Antibody replacements against a Donghicola DUF4440 protein

The target is a DUF4440 domain-containing protein from Donghicola, possibly just one domain of it. Its sequence is: MSIEDDRWRDEIEFWLSPSSFCKLRVAKDAVMVLPQARGIVHGADVLSVLGDADRWDQVSFSDEISLEHGDCFVLAYEARAEAEGRVYRALCSSTYCRSGDRWQMIAHHRNALD

The binder is an antibody Fv, whose heavy and light chains start as: VH: DVQLQESGPSLVKPSQTLSLTCSVTGDSVTMGIRSWIRKFPGNRLEYMGYVITSNIKSYNPSLKSRISITRDTSKNQYYLDLNSVTTEDTATYYCANFNLGYWGQGTLVTVSA VL: DIVLTQSPATLSVTPGNSVSLSCRASQSVELRLHWYQQKSHESPRLLIKFASYRLSGIPSRFSGSGSGTDFTLSINSVETEDFGMYFCQQSYKTPYTFGGGTKLEIK

Co-folded model of the target and the binder:
């Protein structure tokens, strides 16, 4: 088991999991940058955006880069997500930080390619 | 319309390599979490491992260096290789898409002299 | 490895009655607990993911609850097509593991 492998699993789950699960895995003070949605959102607005977001059935990652720094882990990648005839592609980054024995997402960015 | 189908030998001799193919239709093998699971006699299930991308994989430590999971995107297939098998590897083998919960039909592999 | 203990091993029920199946983890798996059904001569199928999320197409009589170490799959008003094996599985920590299963059979 590696911290990197667990963070990539966390990332794919973030795309594919029910909103109720996602809300528990995102820090209360998280920041998201979603230019094709509500732009820059923080705190409670993040949970609202997660509740409104389209559900994806499948996702794949490419051009993966990761960086571990202290208690935080940064992922960068290109995503391709699909659901019911919809295709979404974006350049993404996420930052996870450890709080106690739990890892939570504190930042997420999606910049749509189309 | 998503279908997964396992294929490969039904009989393998001890010490050989067990090689299985999962053929995927209605879905891209590059998407989601692609897994291999086996069911031993007596209904015990074991999660063997998964691949998310060619670089992001997880294998059950009990299988250590004996296991390899790979994929071929041009054929829309992914593969299980299990080296140095023993009779304890006799099981029904399944490929599965973890996040959608779709499993193949399963293929019984017997390891016997 | 995280051990999942399912109880009871066998559960006999008359159709129309309700049942609860237990899965206990040897350490917290948070909400990363999933439930599968396997009927005779069929492949397993995912019923509930992340403790309580019922997949599309799964009858509403199935529901999941719990967090941490104690999880329950409930079937309200069991139907004849529900008989078979039920497995829990955790995805909190590699290696992922399955419970030993509960056989649901007609009384």
């Amino acid at each position: 088991m590696s911290i990197e492998d667990d963070r990539w699993r966390d990332e794919i789950e973030f795309w594919l999991s029910p909103s109720s699960f996602c809300k528990l895995r995102v820090a209360k003070d998280a920041v998201m940058v979603l230019p094709q949605a509500r732009g820059i959102v923080h705190g409670a607005d993040v949970l609202s955006v997660l509740g409104d977001a389209d559900r994806w059935d499948q996702v794949s990652f490419s051009d993966e880069i990761s960086l571990e720094h202290g208690d935080c882990f940064v992922l960068a990648y290109e995503a391709r997500a699909e659901a019911e005839g919809r295709v979404y592609r974006a350049l993404c980054s996420s930052t996870y930080c450890r709080s106690g024995d739990r890892w939570q997402m504190i930042a997420h960015h999606r910049n749509a390619l189309d | 319309d998503v279908q997964l189908q396992e294929s490969g030998p039904s009989l393998v001799k001890p010490s050989q390599t067990l090689s299985l193919t999962c053929s995927v239709t209605g879905d891209s093998v590059t998407m989601g979490i692609r897994s291999w699971i086996r069911k031993f006699p007596g209904n015990r299930l074991e999660y063997m491992g998964y691949v998310i991308t060619s670089n992001i994989k997880s294998y059950n430590p009990s299988l250590k260096s004996r296991i390899s999971i790979t994929r071929d995107t041009s054929k829309n297939q992914y593969y299980l290789d299990l080296n140095s098998v023993t009779t304890e590897d006799t099981a029904t083998y399944y490929c599965a898409n973890f996040n959608l919960g779709y499993w193949g039909q399963g293929t019984l592999v017997t390891v016997s002299a | 490895d995280i051990v999942l203990t399912q109880s009871p091993a066998t559960l006999s029920v008359t159709p129309g009655n309700s049942v609860s199946l237990s899965c206990r983890a040897s350490q917290s798996v948070e909400l990363r607990l999933h439930w599968y059904q396997q009927k005779s001569h069929e492949s397993p199928r995912l019923l509930i993911k992340f403790a309580s999320y019922r997949l599309s197409g799964i009858p509403s009589r199935f529901s999941g609850s719990g967090s941490g170490t104690d999880f329950t799959l409930s079937i309200n008003s069991v139907e004849t097509e529900d008989f078979g094996m039920y497995f829990c599985q955790q995805s909190y920590k590699t290696p992922y593991t399955f419970g030993g299963g509960t056989k649901l059979e007609i009384k």

The site spans a helical face, with charged D5, R9, D10, E13 and R25 among nonpolar W8, I12, F21 and L24, and a strand from D57 to F61 followed by E64 in a loop. All structures and binding outcomes here are computed, and none comes from an experiment.

Numbering is sequential along each chain, not by an antibody scheme. Binder residues are marked heavy-chain or light-chain, and unmarked residues are the target's. Each variant is built on, and compared with, the current lead, which is initially the starting design.

Problem. What does light-chain R32S do?

Solution. Predicted affinity increases. The arginine forms salt bridges with D10 and E13 and rests against F21, but lies near the positive R9 and R25. Serine only grazes F21 and R25, so relief from repulsion or crowding probably outweighs the lost bridges. This variant becomes the current lead.

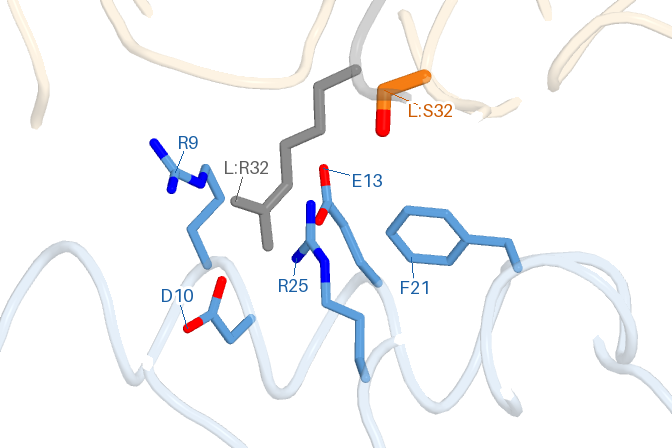
Light-chain R32S near R9, D10, E13, F21 and R25, with the old side chain gray, the new one orange and target residues blue. The close-ups each come from a single predicted structure, whose polar contacts are dashed; the discussion ignores those that don't recur across predictions.

Problem. How does heavy-chain F98L fare with light-chain L31I and S32R?

Solution. The result is a large predicted loss. The restored arginine regains its salt bridges and its like-charged neighbours, R9 and R25. Light-chain I31 keeps F21 and L24 but loses S20, and heavy-chain position 98 has no stable contact either way. The arginine is a plausible cause, though not isolated here.

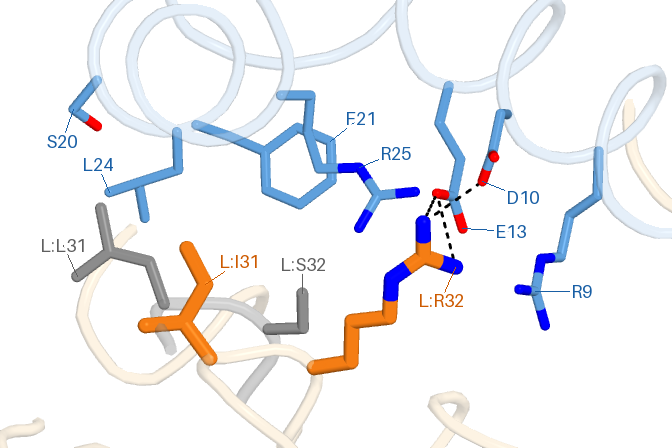
Light-chain S32R and L31I near R9, D10, E13, S20, F21, L24 and R25.

Problem. What follows from heavy-chain T53S and light-chain S91T?

Solution. Predicted affinity decreases sharply. In the current lead, heavy-chain T53 lies against I12 and F61 and hydrogen-bonds to E64, while light-chain S91 skims E13. One position loses a methyl group and the other gains one, but the variant cannot be placed reliably on the target, so contacts offer no explanation.

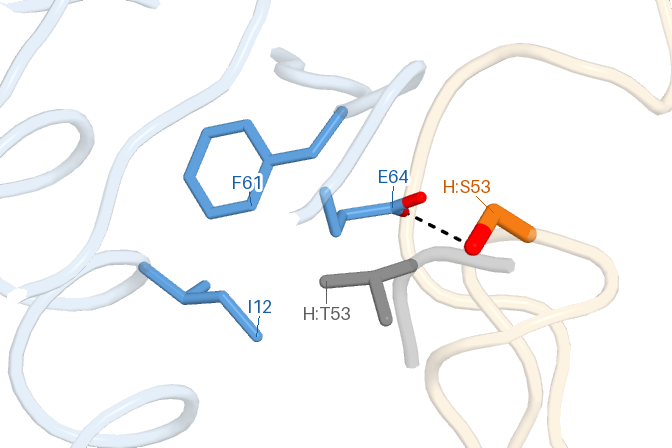
Heavy-chain T53S with I12, F61 and E64.

Problem. What is the effect of heavy-chain N55T?

Solution. By the model, the variant is less likely to bind. Threonine makes a hydrogen bond to E64 where asparagine has no lasting contact. However, heavy-chain S54 loses its own bond to E64, and heavy-chain N99 its bond to the D57 backbone, so the new bond may be merely a trade.

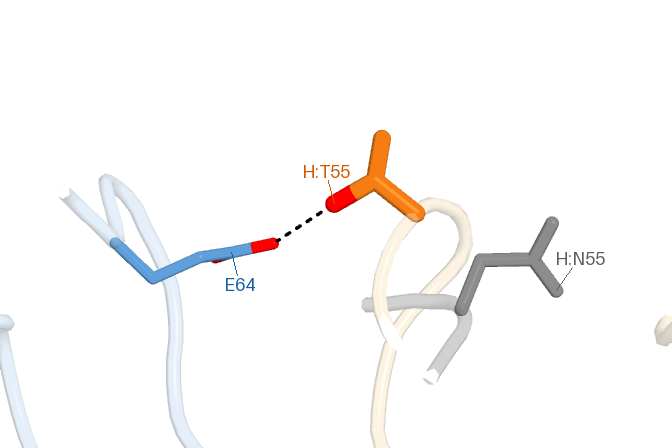
Heavy-chain N55T beside E64.

Problem. What if heavy-chain N55T comes with heavy-chain L100R?

Solution. The pair gives a predicted gain. Since N55T alone loses, the difference points to L100R, at least in this pairing. Leucine in CDR-H3 touches D57 and Q58, and arginine touches only Q58, with no salt bridge. Arginine may suit these polar surroundings better, but the contacts do not explain the gain. Both replacements enter the current lead.

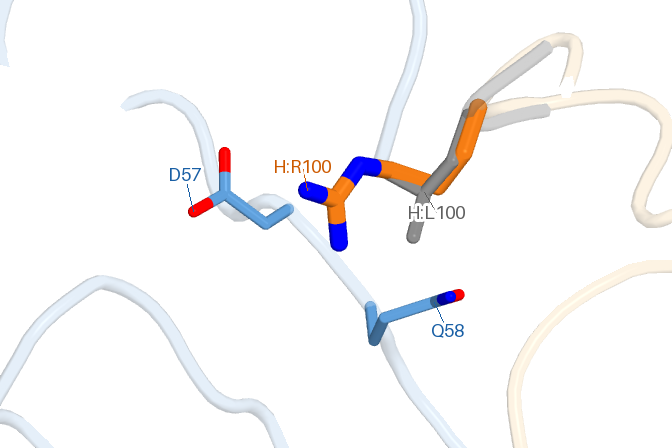
Heavy-chain L100R with D57 and Q58.

Problem. How do light-chain L31I, S32Q and Y96L perform together?

Solution. This variant is more likely to bind, by the model. Isoleucine adds F21 to leucine's contacts with S20 and L24. Glutamine reaches further than serine, lying against F21 and hydrogen-bonding to R25 without adding charge. Light-chain L96 touches R9, as tyrosine does. A closer fit around F21 may help, though credit cannot be divided. All three join the current lead.

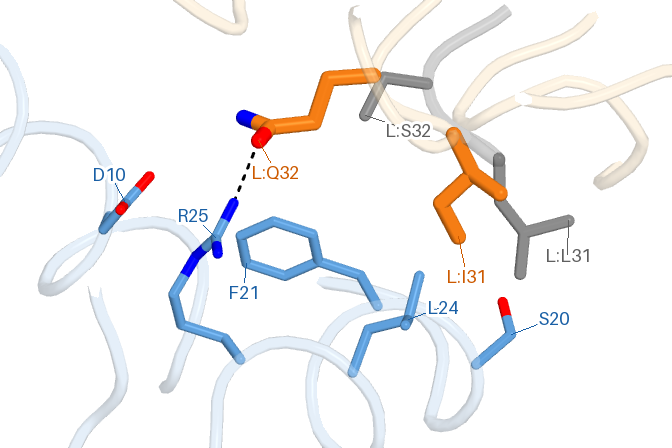
Light-chain L31I and S32Q near D10, S20, F21, L24 and R25.

Problem. What happens with light-chain Q32I and L96W?

Solution. Predicted affinity decreases. Isoleucine touches F21 and L24 but cannot hydrogen-bond to R25. The bulkier tryptophan still meets R9, while heavy-chain I33 loses that contact. Either replacement could be responsible.

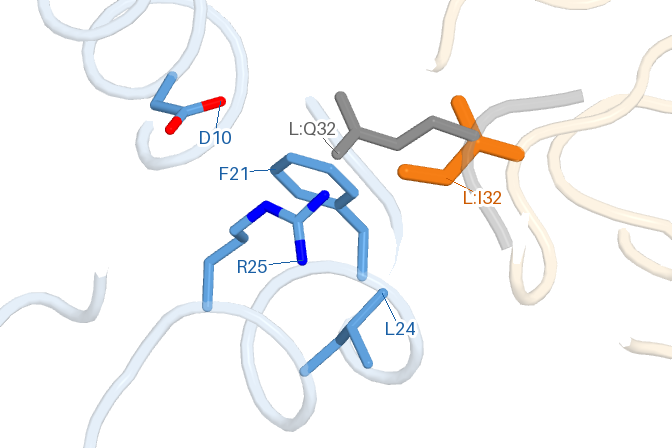
Light-chain Q32I near D10, F21, L24 and R25.

Problem. What comes of light-chain Y92D and L96F?

Solution. Predicted affinity is essentially unchanged, and the current lead stays. Aspartate trades tyrosine's backbone hydrogen bond to R9 for salt bridges with R25 and R102, and phenylalanine maintains leucine's contact with R9. The bridges may only repay the cost of taking charges out of water and losing other contacts.

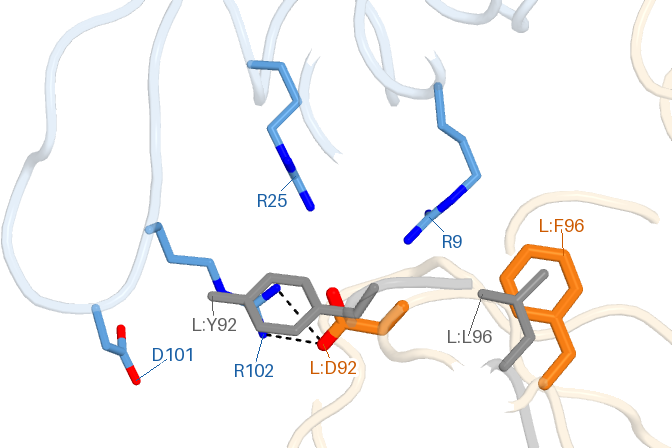
Light-chain Y92D and L96F with R9, R25, D101 and R102.

Problem. What does light-chain Q32E do?

Solution. It brings a predicted loss. Glutamate keeps the F21 contact and forms a salt bridge with R25, but sits near the negative D10. Light-chain Y92 and T94 also lose hydrogen bonds to R9. With both charges nearby on the target, either sign at this position seems to meet repulsion.

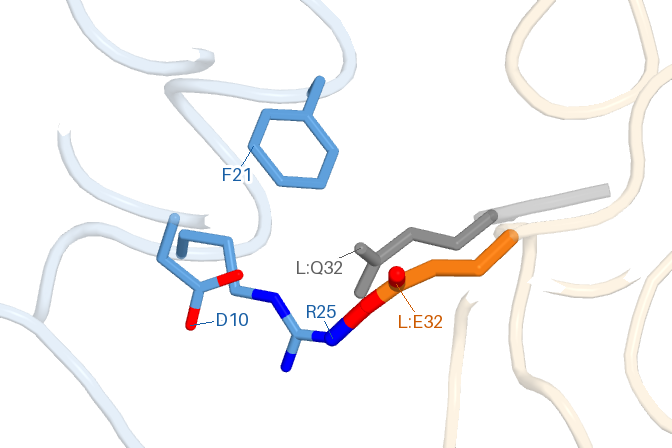
Light-chain Q32E with D10, F21 and R25.

Problem. How does heavy-chain D27E fare with light-chain F50Q and Y92F?

Solution. Predicted binding holds about level, so the current lead stands. The longer glutamate hydrogen-bonds to Q58, which aspartate only brushes. Light-chain F50 covers E13, S17, P18 and F21, whereas glutamine keeps F21 and hydrogen-bonds to S17. Light-chain F92 preserves the backbone bond to R9, which needs no side-chain hydroxyl. New polar bonds may offset the lost ring contacts.

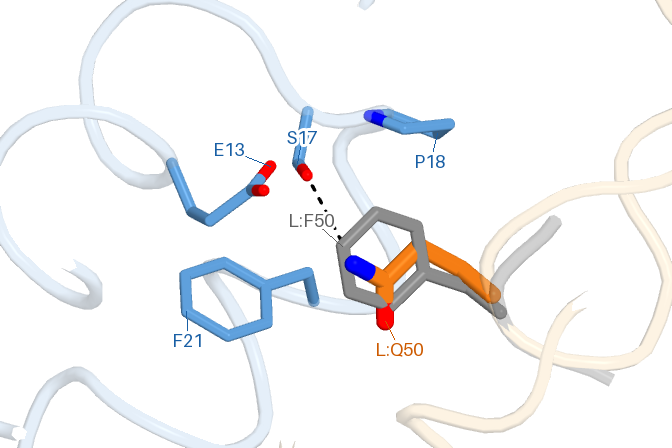
Light-chain F50Q with E13, S17, P18 and F21.

Problem. What results from heavy-chain T53Q and K57Y with light-chain T94V?

Solution. The model finds this variant much less likely to bind. Glutamine gives up threonine's hydrogen bond to E64 for one to the F61 backbone. Valine, lacking a hydroxyl, loses light-chain T94's bonds to D6 and R9 and touches M1 instead. Heavy-chain position 57 only grazes D5 either way. Both threonines are plausible sources of the loss.

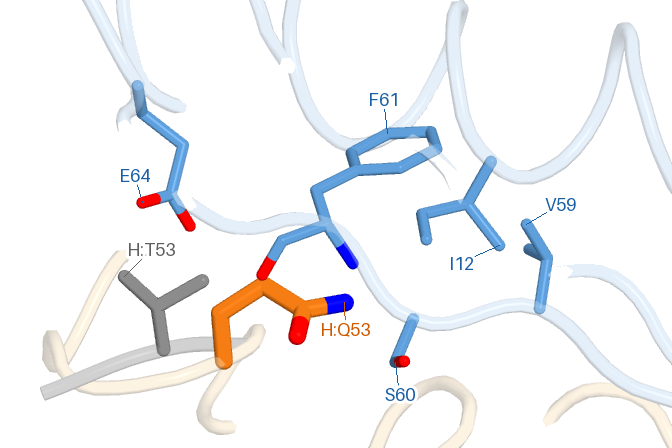
Heavy-chain T53Q near I12, V59, S60, F61 and E64.

Problem. What is the effect of light-chain Q32F?

Solution. Predicted affinity falls. The ring lies against F21, L24 and R25, but the hydrogen bond to R25 disappears and light-chain I31 loses F21. As with isoleucine, extra nonpolar contact apparently fails to replace glutamine's polar fit.

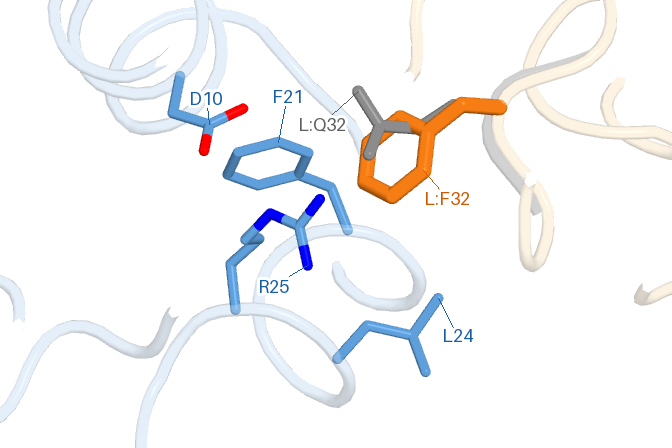
Light-chain Q32F near D10, F21, L24 and R25.

Problem. How do heavy-chain M31I, T53Y and I56V fare?

Solution. They produce a large predicted loss. Methionine stretches across Q58, V59, S60 and E82, while the shorter, branched isoleucine reaches only Q58. Tyrosine makes just glancing contact with F61, S62 and E64, without threonine's hydrogen bond. Valine retains the contacts with W8 and E64. A looser hold along the strand is the likely cause, though no replacement is isolated.

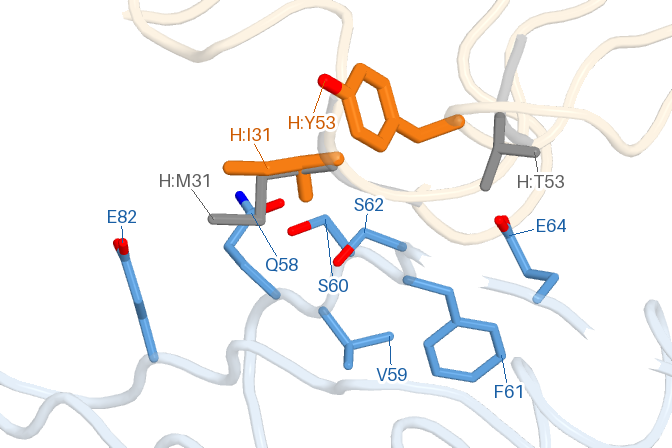
Heavy-chain M31I and T53Y with Q58, V59, S60, F61, S62, E64 and E82.

Problem. What happens when heavy-chain D27E accompanies light-chain S91I and Y92W?

Solution. The variant is less likely to bind, by the model. Glutamate again bonds to Q58, and isoleucine keeps serine's backbone bond to R9. Tryptophan loses its predecessor's bond to R9 and leans on R102, while light-chain E30 and Q32 lose their polar links to R25. Added bulk in CDR-L3 may disturb neighbouring CDR-L1.

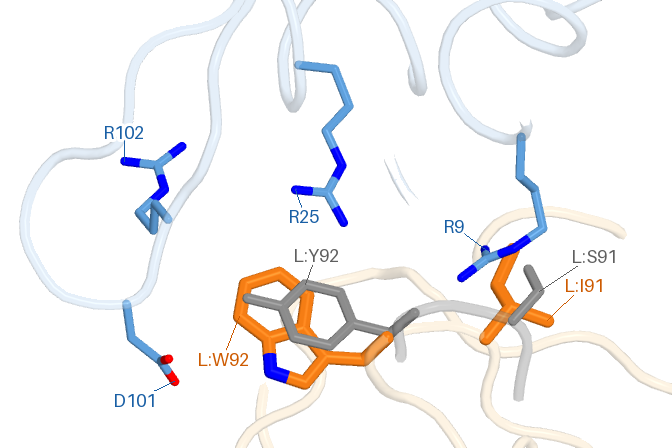
Light-chain Y92W and S91I near R9, R25, D101 and R102.

Problem. What do light-chain F50E and K93I do?

Solution. Together they give a predicted loss. Glutamate hydrogen-bonds to S20, but gives up the ring's contacts and approaches the negative E13. Light-chain position 93 hardly reaches D6 and R9 in either form. The earlier variant with glutamine at light-chain position 50 holds level, so the added negative charge is a likelier cause than ring loss alone.

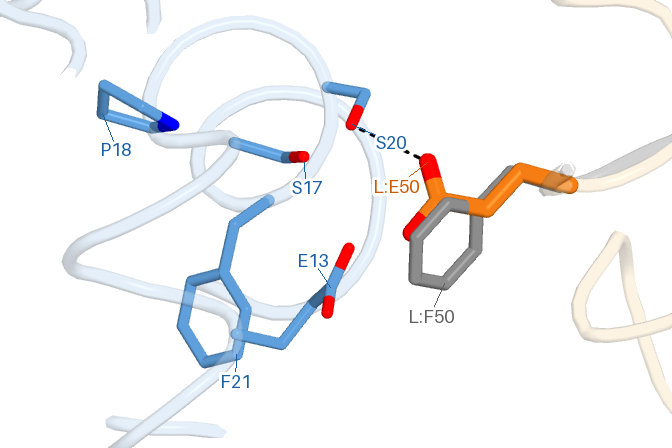
Light-chain F50E with E13, S17, P18, S20 and F21.

Problem. What comes of light-chain Q32R and S91Q?

Solution. Predicted affinity decreases. Arginine forms a salt bridge with D10, but replaces the hydrogen bond to R25 with a like-charge approach. Light-chain Q91 keeps the backbone bond to R9 and adds a bond to E13, while light-chain Y92 and L96 lose R9. Repulsion and crowding could both contribute.

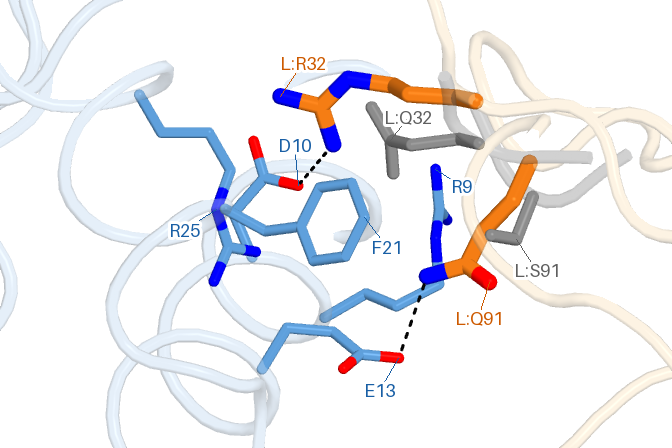
Light-chain Q32R and S91Q with R9, D10, E13, F21 and R25.

Problem. How does heavy-chain S58L perform with light-chain S91P?

Solution. The outcome is a predicted loss. Leucine still touches D5 but cannot make serine's hydrogen bond. Proline retains the backbone bond to R9, yet light-chain Y92 loses its own and light-chain Q32 lets go of R25. Either replacement might account for the result.

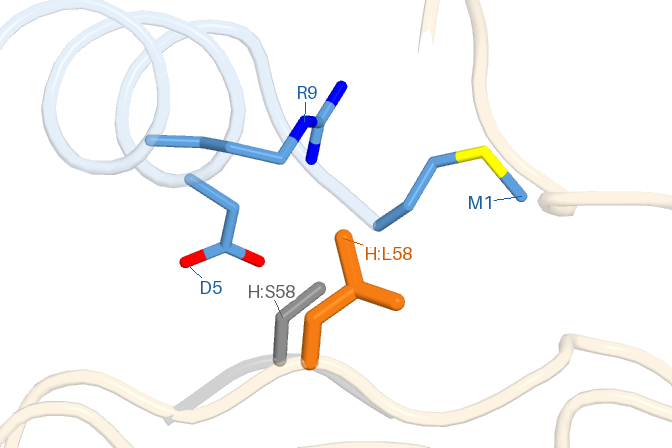
Heavy-chain S58L near M1, D5 and R9.

Problem. What does light-chain S91P do alone?

Solution. Predicted affinity drops, so proline suffices for a loss. The backbone bond to R9 survives, but light-chain I31 again loses F21 and light-chain Q32 its bond to R25. As every larger residue tried here occurs in a losing variant, this spot may have little room beyond serine.

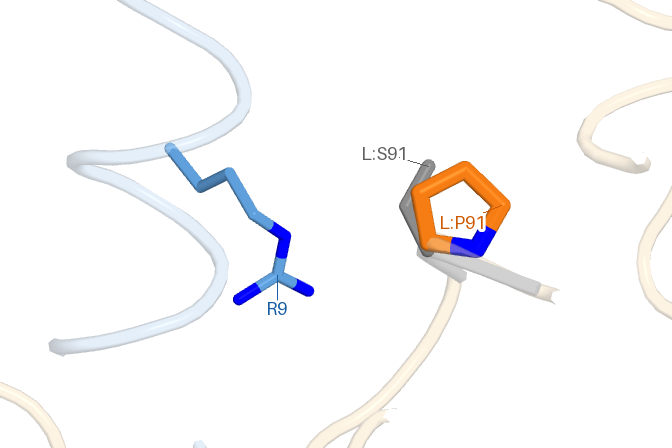
Light-chain S91P beside R9.

The best design overall carries heavy-chain N55T and L100R with light-chain L31I, R32Q and Y96L. It shows a large predicted gain over the start, and its interface is modelled with confidence. Its sequence is: VH: DVQLQESGPSLVKPSQTLSLTCSVTGDSVTMGIRSWIRKFPGNRLEYMGYVITSTIKSYNPSLKSRISITRDTSKNQYYLDLNSVTTEDTATYYCANFNRGYWGQGTLVTVSA VL: DIVLTQSPATLSVTPGNSVSLSCRASQSVEIQLHWYQQKSHESPRLLIKFASYRLSGIPSRFSGSGSGTDFTLSINSVETEDFGMYFCQQSYKTPLTFGGGTKLEIK

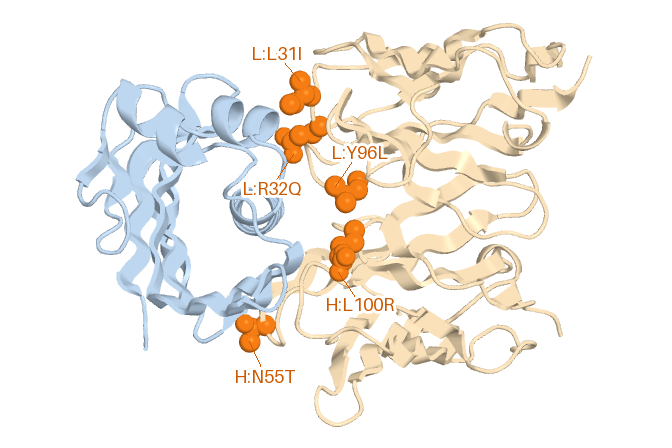
The final complex, with the target pale blue, the binder pale orange and side chains that differ from the start as orange spheres.

On the helical face, the predictions favor a neutral, polar side chain at light-chain position 32, where glutamine meets both F21 and R25. They favor nonpolar cover of F21 and L24 from light-chain I31, a salt-bridging light-chain E30 by R25 and R102, and an uncharged residue at light-chain position 50. Around D5, D6 and R9, they favor small hydroxyl-bearing residues at heavy-chain position 58 and light-chain positions 91 and 94.

Along the strand, the predictions favor a long, flexible heavy-chain M31 and a compact heavy-chain T53 bonding to E64, with heavy-chain R100 accompanying T55. Most of these preferences rest on combined replacements or retained contacts, so they are tentative. The things to avoid are a charge or a large nonpolar group at light-chain position 32, an acid near E13, and proline or bulk at light-chain position 91. On this mixed-charge surface, a new salt bridge is no guarantee of a predicted gain.